# A minibinder against ribonuclease P protein

The target is the ribonuclease P protein component from Betaproteobacteria.

Target sequence: MAVAGVDLGFRSEHRLRKTDEFSSVFAFRKTLRGKHFNLLHRPNSAATARIGLVIAKKFVRSAVNRNLIRRIVRESFRLSRSKLPQSDIVVRVSVRMDTPDRHVLRAEIDELFARLT

Starting binder: MSEESIEEIRERIVENLEEYIELRASLQRKFEKILEELAEEIKNAKSKEELKELRDEAKFYISVMEDVFETVVEDYKELLKV

All structures and binding effects described here are computed, and none is measured.

## The second helix and its neighbors

The first mutant is F60H+Y61F. Binder F60 lies against target R33, N38 and L40, and Y61 against target R29. The mutant is predicted to bind more tightly and becomes the parent for further swaps. H60 hydrogen-bonds to target T31, while F61 adds target F26 and L40. Dropping the hydroxyl may suit this nonpolar patch, though either swap could be responsible.

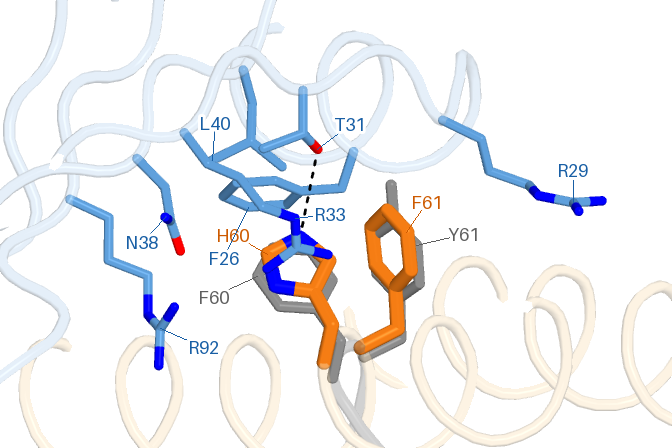
F60H+Y61F near target F26, R29, T31 and L40, with old side chains gray, new ones orange and target residues blue. Each close-up shows one of several predicted models, with close polar atoms joined by dashes; the text counts only contacts that most of the models share.

E37D+E70L alters a salt bridge to target R29 and a contact with target A56. Under these swaps, predicted binding is worse. L70 meets target K58, but the shorter D37 only grazes R29, probably lacking the reach to pair charges.

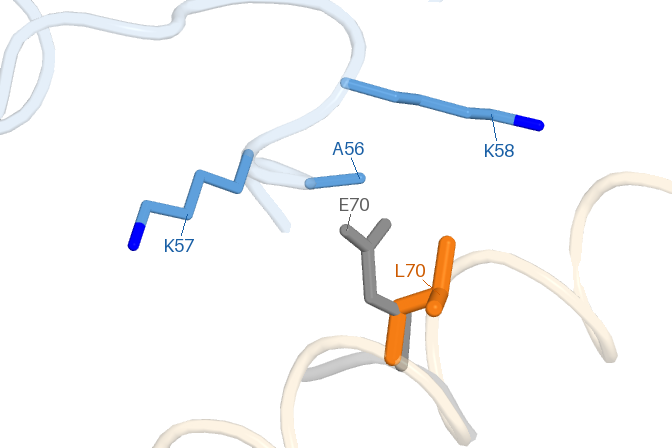
E70L beside target A56, K57 and K58.

F61L+E70N+E74R changes the ring against target F26, R29 and L40, the A56 contact, and a salt bridge to target K57. Against the parent, it is modelled as far weaker, with no reliable placement. Losing the ring and facing lysine with arginine are both plausible causes.

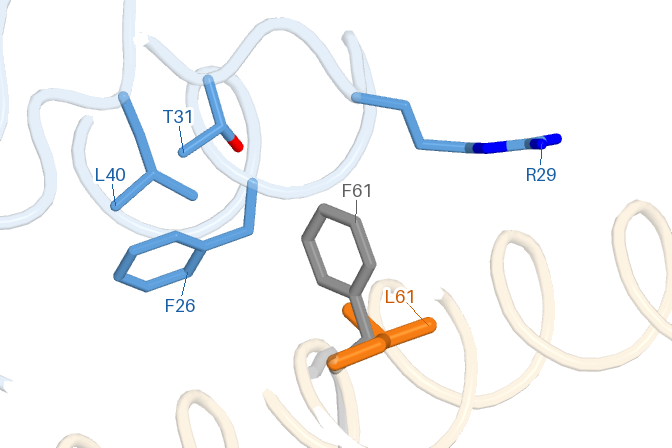
F61L, overlaid on the parent's pose, near target F26, R29 and L40.

In I34M+E74V, the original isoleucine touches target F26, A27 and R29, and the glutamate pairs with target K57. Predicted engagement fades sharply, and the binding geometry is uncertain. Valine cannot keep the salt bridge, and flexible methionine may fit poorly.

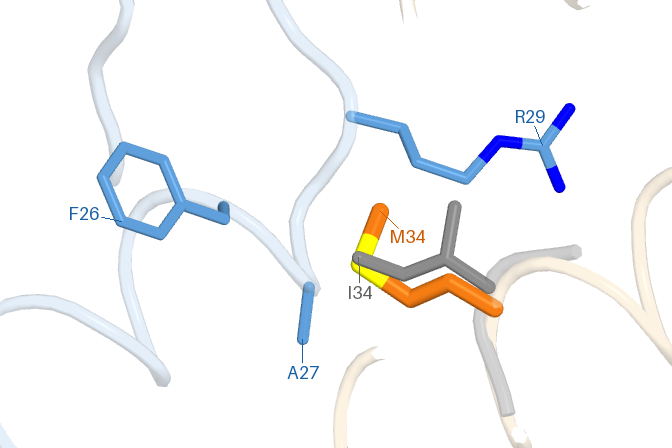
I34M, overlaid on the parent's pose, near target F26, A27 and R29.

F61R+S63D+E66I replaces the same ring, a serine grazing target R92, and a salt bridge to target K58. This mutant is expected to bind far less tightly and has no dependable pose. Repulsion between the new arginine and target R29 may compound the loss of an acid.

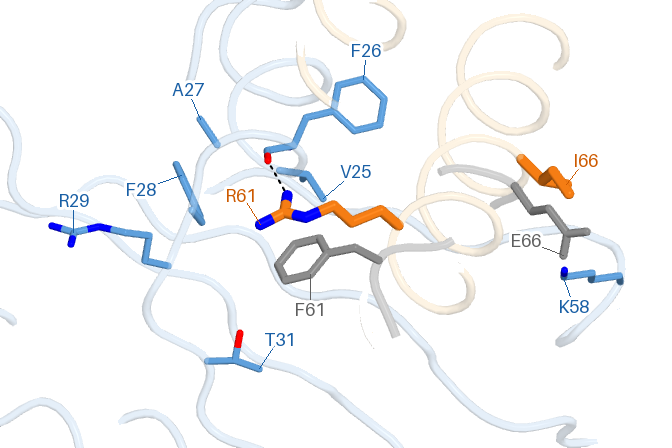
F61R+E66I with target F26, R29 and K58.

## The first helix and the target's helical face

L27A trims a leucine resting on target S23. With this swap, computed binding is worse. Alanine only brushes target T19 and S23, and new hydrogen bonds from binder K30 to target D20 and S24 do not compensate. The position seems to need leucine's bulk.

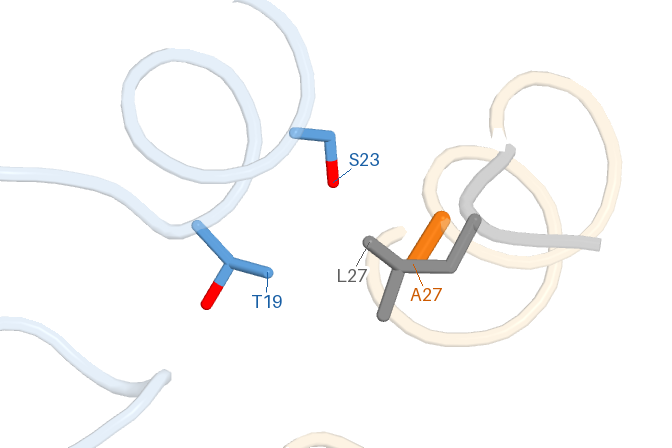
L27A beside target T19 and S23.

L23I reshapes a side chain touching target K18. It is predicted to be stronger than the parent and is kept. I23 itself only skims target T19, but binder L27 now reaches that threonine, so the benefit may be indirect.

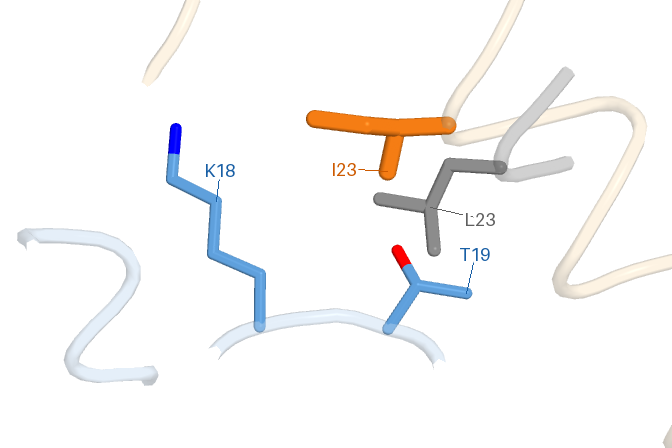
L23I beside target K18 and T19.

K33Q+I34V+H60F changes a lysine without steady contact, the isoleucine on target F26, A27 and R29, and the histidine bonded to target T31. Engagement likely intensifies in the model, and this becomes the parent. Q33 grazes target A27, V34 gives up F26, and F60 covers target T31, R33 and N38. Binder L27 gains target F22, and S26 bonds to target S23. The first helix may sit better, though no swap can be credited alone.

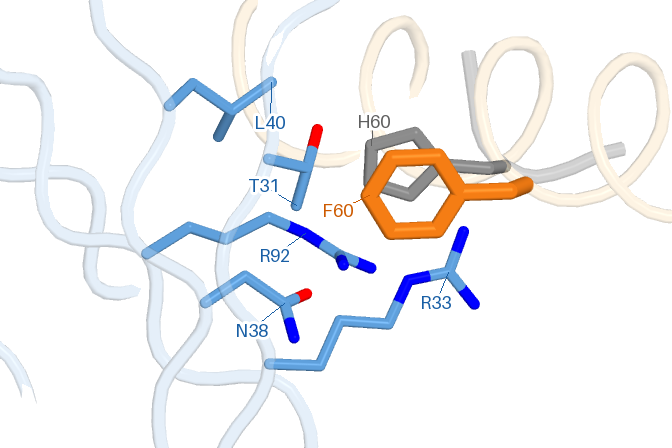
H60F near target T31, R33 and N38.

V34I+D75N alters the valine on target A27 and R29 and an aspartate lightly touching target K18. The mutant is predicted to bind far less tightly. I34 regains target F26, but the binder shifts, losing the new F22 and S23 contacts, and N75 has no steady partner. Extra bulk or lost charge could be responsible.

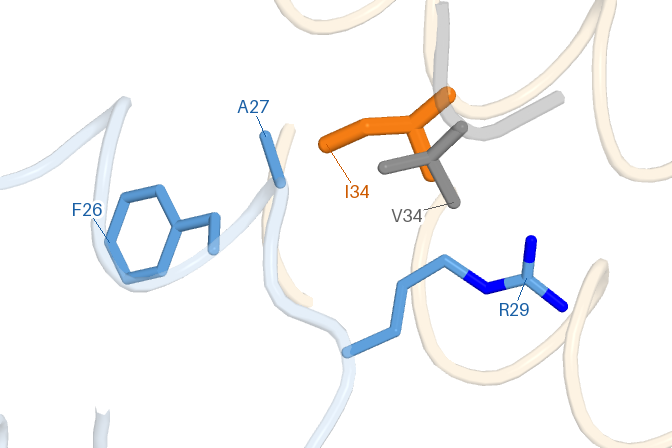
V34I beside target F26, A27 and R29.

## Across the strands and the patch around target F26

F60W+E70Y replaces the ring on target T31, R33 and N38, and a glutamate that touches target A56 and bonds to the K57 backbone. Computed binding is much worse, with no trustworthy pose. Either larger side chain may crowd its site.

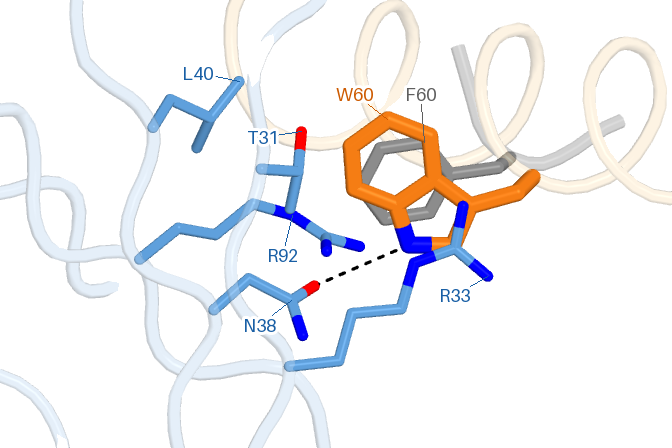
F60W near target T31, R33 and N38.

L38F+F60L exchanges a leucine on target R29 and that same ring. Compared with the parent, it is predicted to be far weaker. F38 keeps R29, but L60 loses target N38 and the binder moves. A flat, modest ring may suit position 60 best.

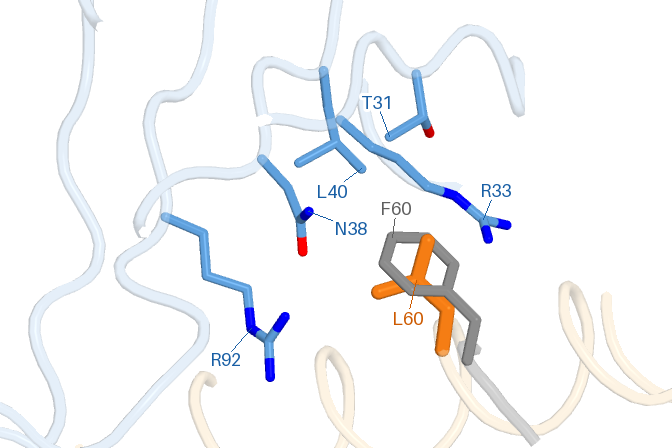
F60L near target T31, R33 and N38.

F31H+V68T changes a phenylalanine on target F26 and a valine among target F22, F26 and V54. Modelled engagement drops steeply. H31 has no steady contact and T68 keeps only F26. Polar groups probably suit this greasy surface poorly.

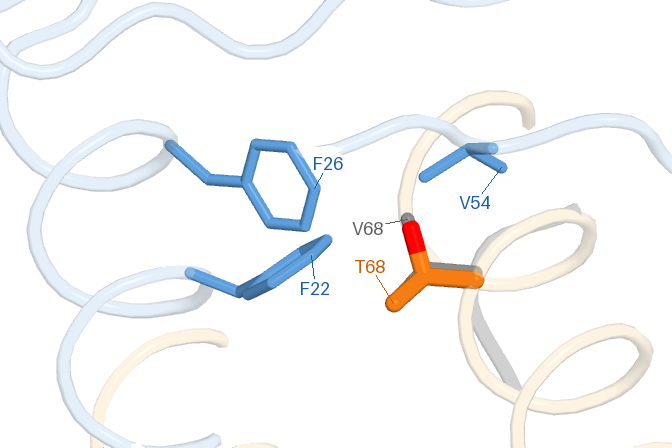
V68T beside target F22, F26 and V54.

E37D+V64F+E74Q alters the salt bridges to target R29 and K57 and a valine on target F26 and R92. This mutant is expected to bind much less tightly. F64 adds target L40 and V90, but D37 hardly reaches R29 and Q74 offers K57 only a hydrogen bond. Lost charge pairing or crowding may outweigh the added contact.

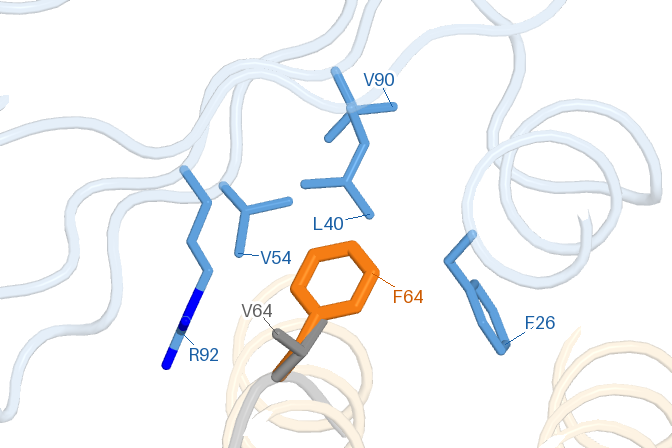
V64F among target F26, L40, V90 and R92.

V68P+E74D changes the valine on target F22, F26 and V54 and shortens the partner of target K57. Under this pair, predicted binding is far worse and the pose is unresolved. Proline, which cannot donate a backbone hydrogen bond, may distort the second helix.

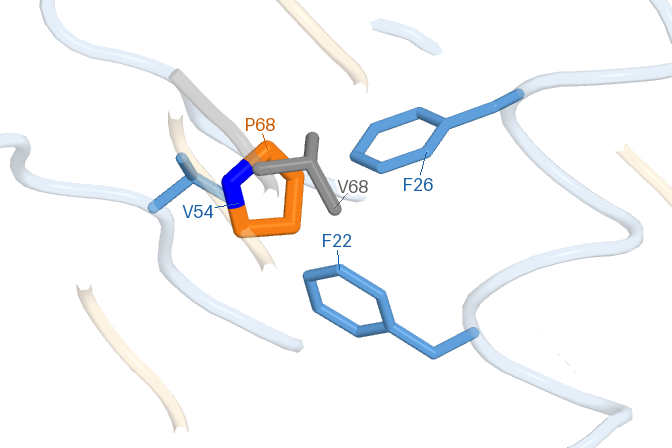
V68P beside target F22, F26 and V54.

F61D+D67E replaces the ring on target R29 and L40 and an aspartate bridging target K58 and R92. It is computed to be far weaker than the parent, with no convincing placement. A charge beside L40 is probably costly, and the longer acid may fit its partners poorly.

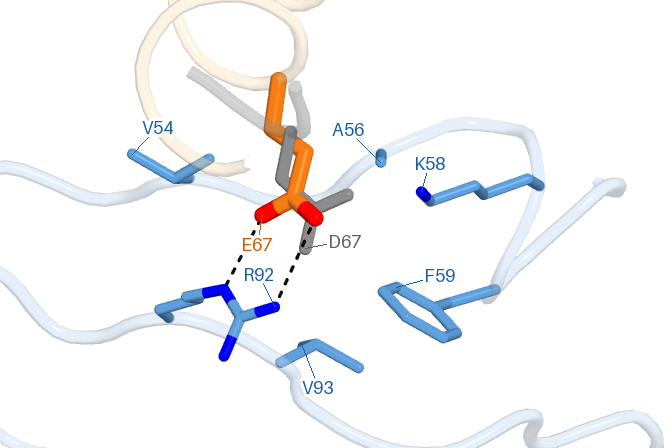
D67E near target A56, K58 and R92.

## Along the first helix and back to the basic residues

K30R+F31L alters a lysine along target S23, S24 and A27 and the ring on target F26. Predicted engagement fades greatly. R30 gains a salt bridge to target D20, but L31 loses steady contact. As with histidine, this suggests that F26 favors a phenylalanine partner here.

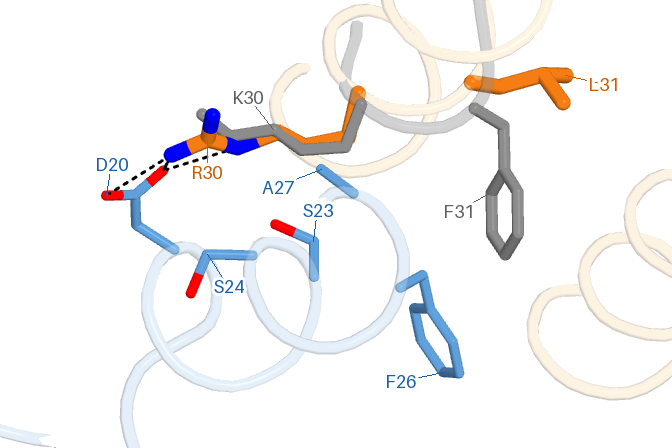
K30R+F31L near target D20, S23, S24 and F26.

E19W+L27V changes a glutamate brushing target V3 and the leucine spanning target F22, S23 and F26. The mutant is predicted to bind less tightly. W19 reaches target E13 and R17, but the binder shifts and V27 retains only S23. The shorter side chain may fall short, as alanine seems to.

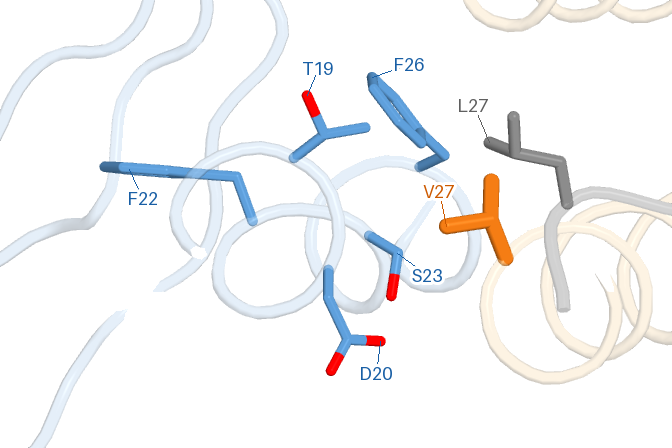
L27V beside target F22, S23 and F26.

I21K+L35F swaps residues with no steady target contact. With these changes, computed binding is better, and both are carried forward. Neither new residue makes steady contact either, so the interface does not explain the gain.

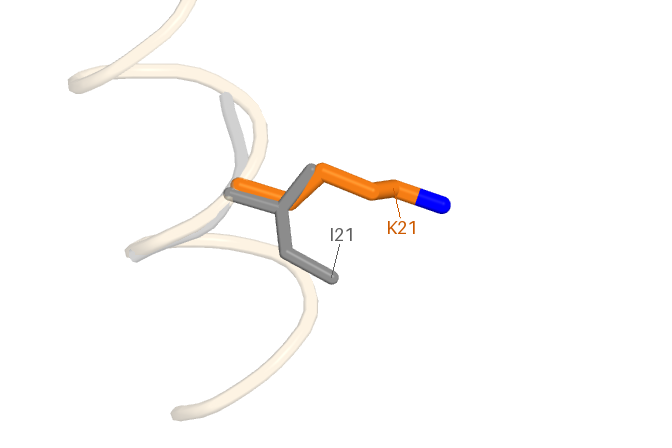
I21K, with no target residue close enough to draw.

V64A+D67S shrinks the valine on target F26 and R92 and the aspartate bridging target K58 and R92. Against the parent, it is predicted to be far weaker. A64 loses F26, and S67 keeps only a hydrogen bond to R92. Lost packing and lost charge pairing may both contribute.

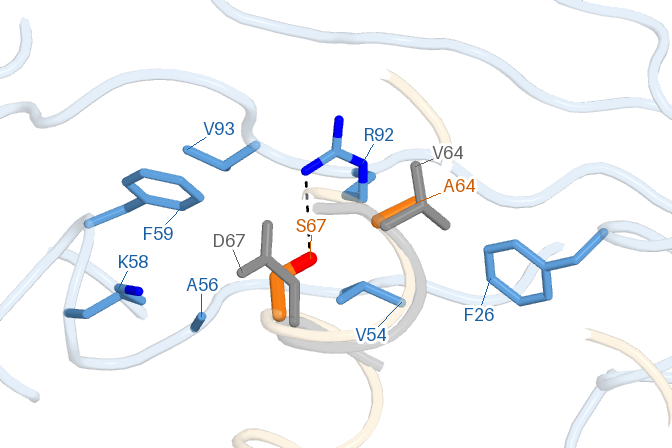
V64A+D67S near target F26, K58 and R92.

## What the target favors

The best design carries I21K+L23I+K33Q+I34V+L35F+Y61F, with position 60 back at phenylalanine. It is predicted to bind far better than the start, through a confidently modelled interface.

Final binder: MSEESIEEIRERIVENLEEYKEIRASLQRKFEQVFEELAEEIKNAKSKEELKELRDEAKFFISVMEDVFETVVEDYKELLKV

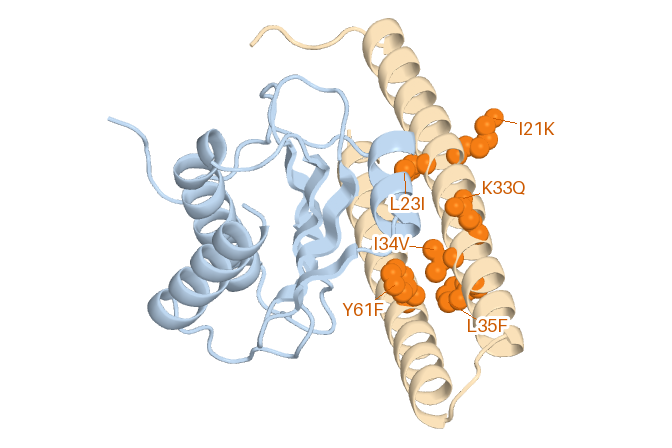
The final complex, with the target pale blue, the binder pale orange and changed side chains as orange spheres.

The predictions favor a nonpolar center, with binder L27, F31, V64 and V68 covering target F26 and its neighbors, and F61 against target R29 and L40. Position 60 suits a modest ring, phenylalanine or histidine, over target T31 and R33. Isoleucine is preferred to leucine at 23, and valine appears suitable at 34.

Around this center, the models favor acids facing the target's positive charges: binder E37, E41 and E57 at target R29, E66 at K58, D67 between K58 and R92, E74 at K57 and D75 at K18.

They argue against shortening L27, putting polar groups or proline in the center, enlarging 60 or 64, and removing acids or changing their reach. Most of these preferences come from combined swaps, so each position's share remains uncertain.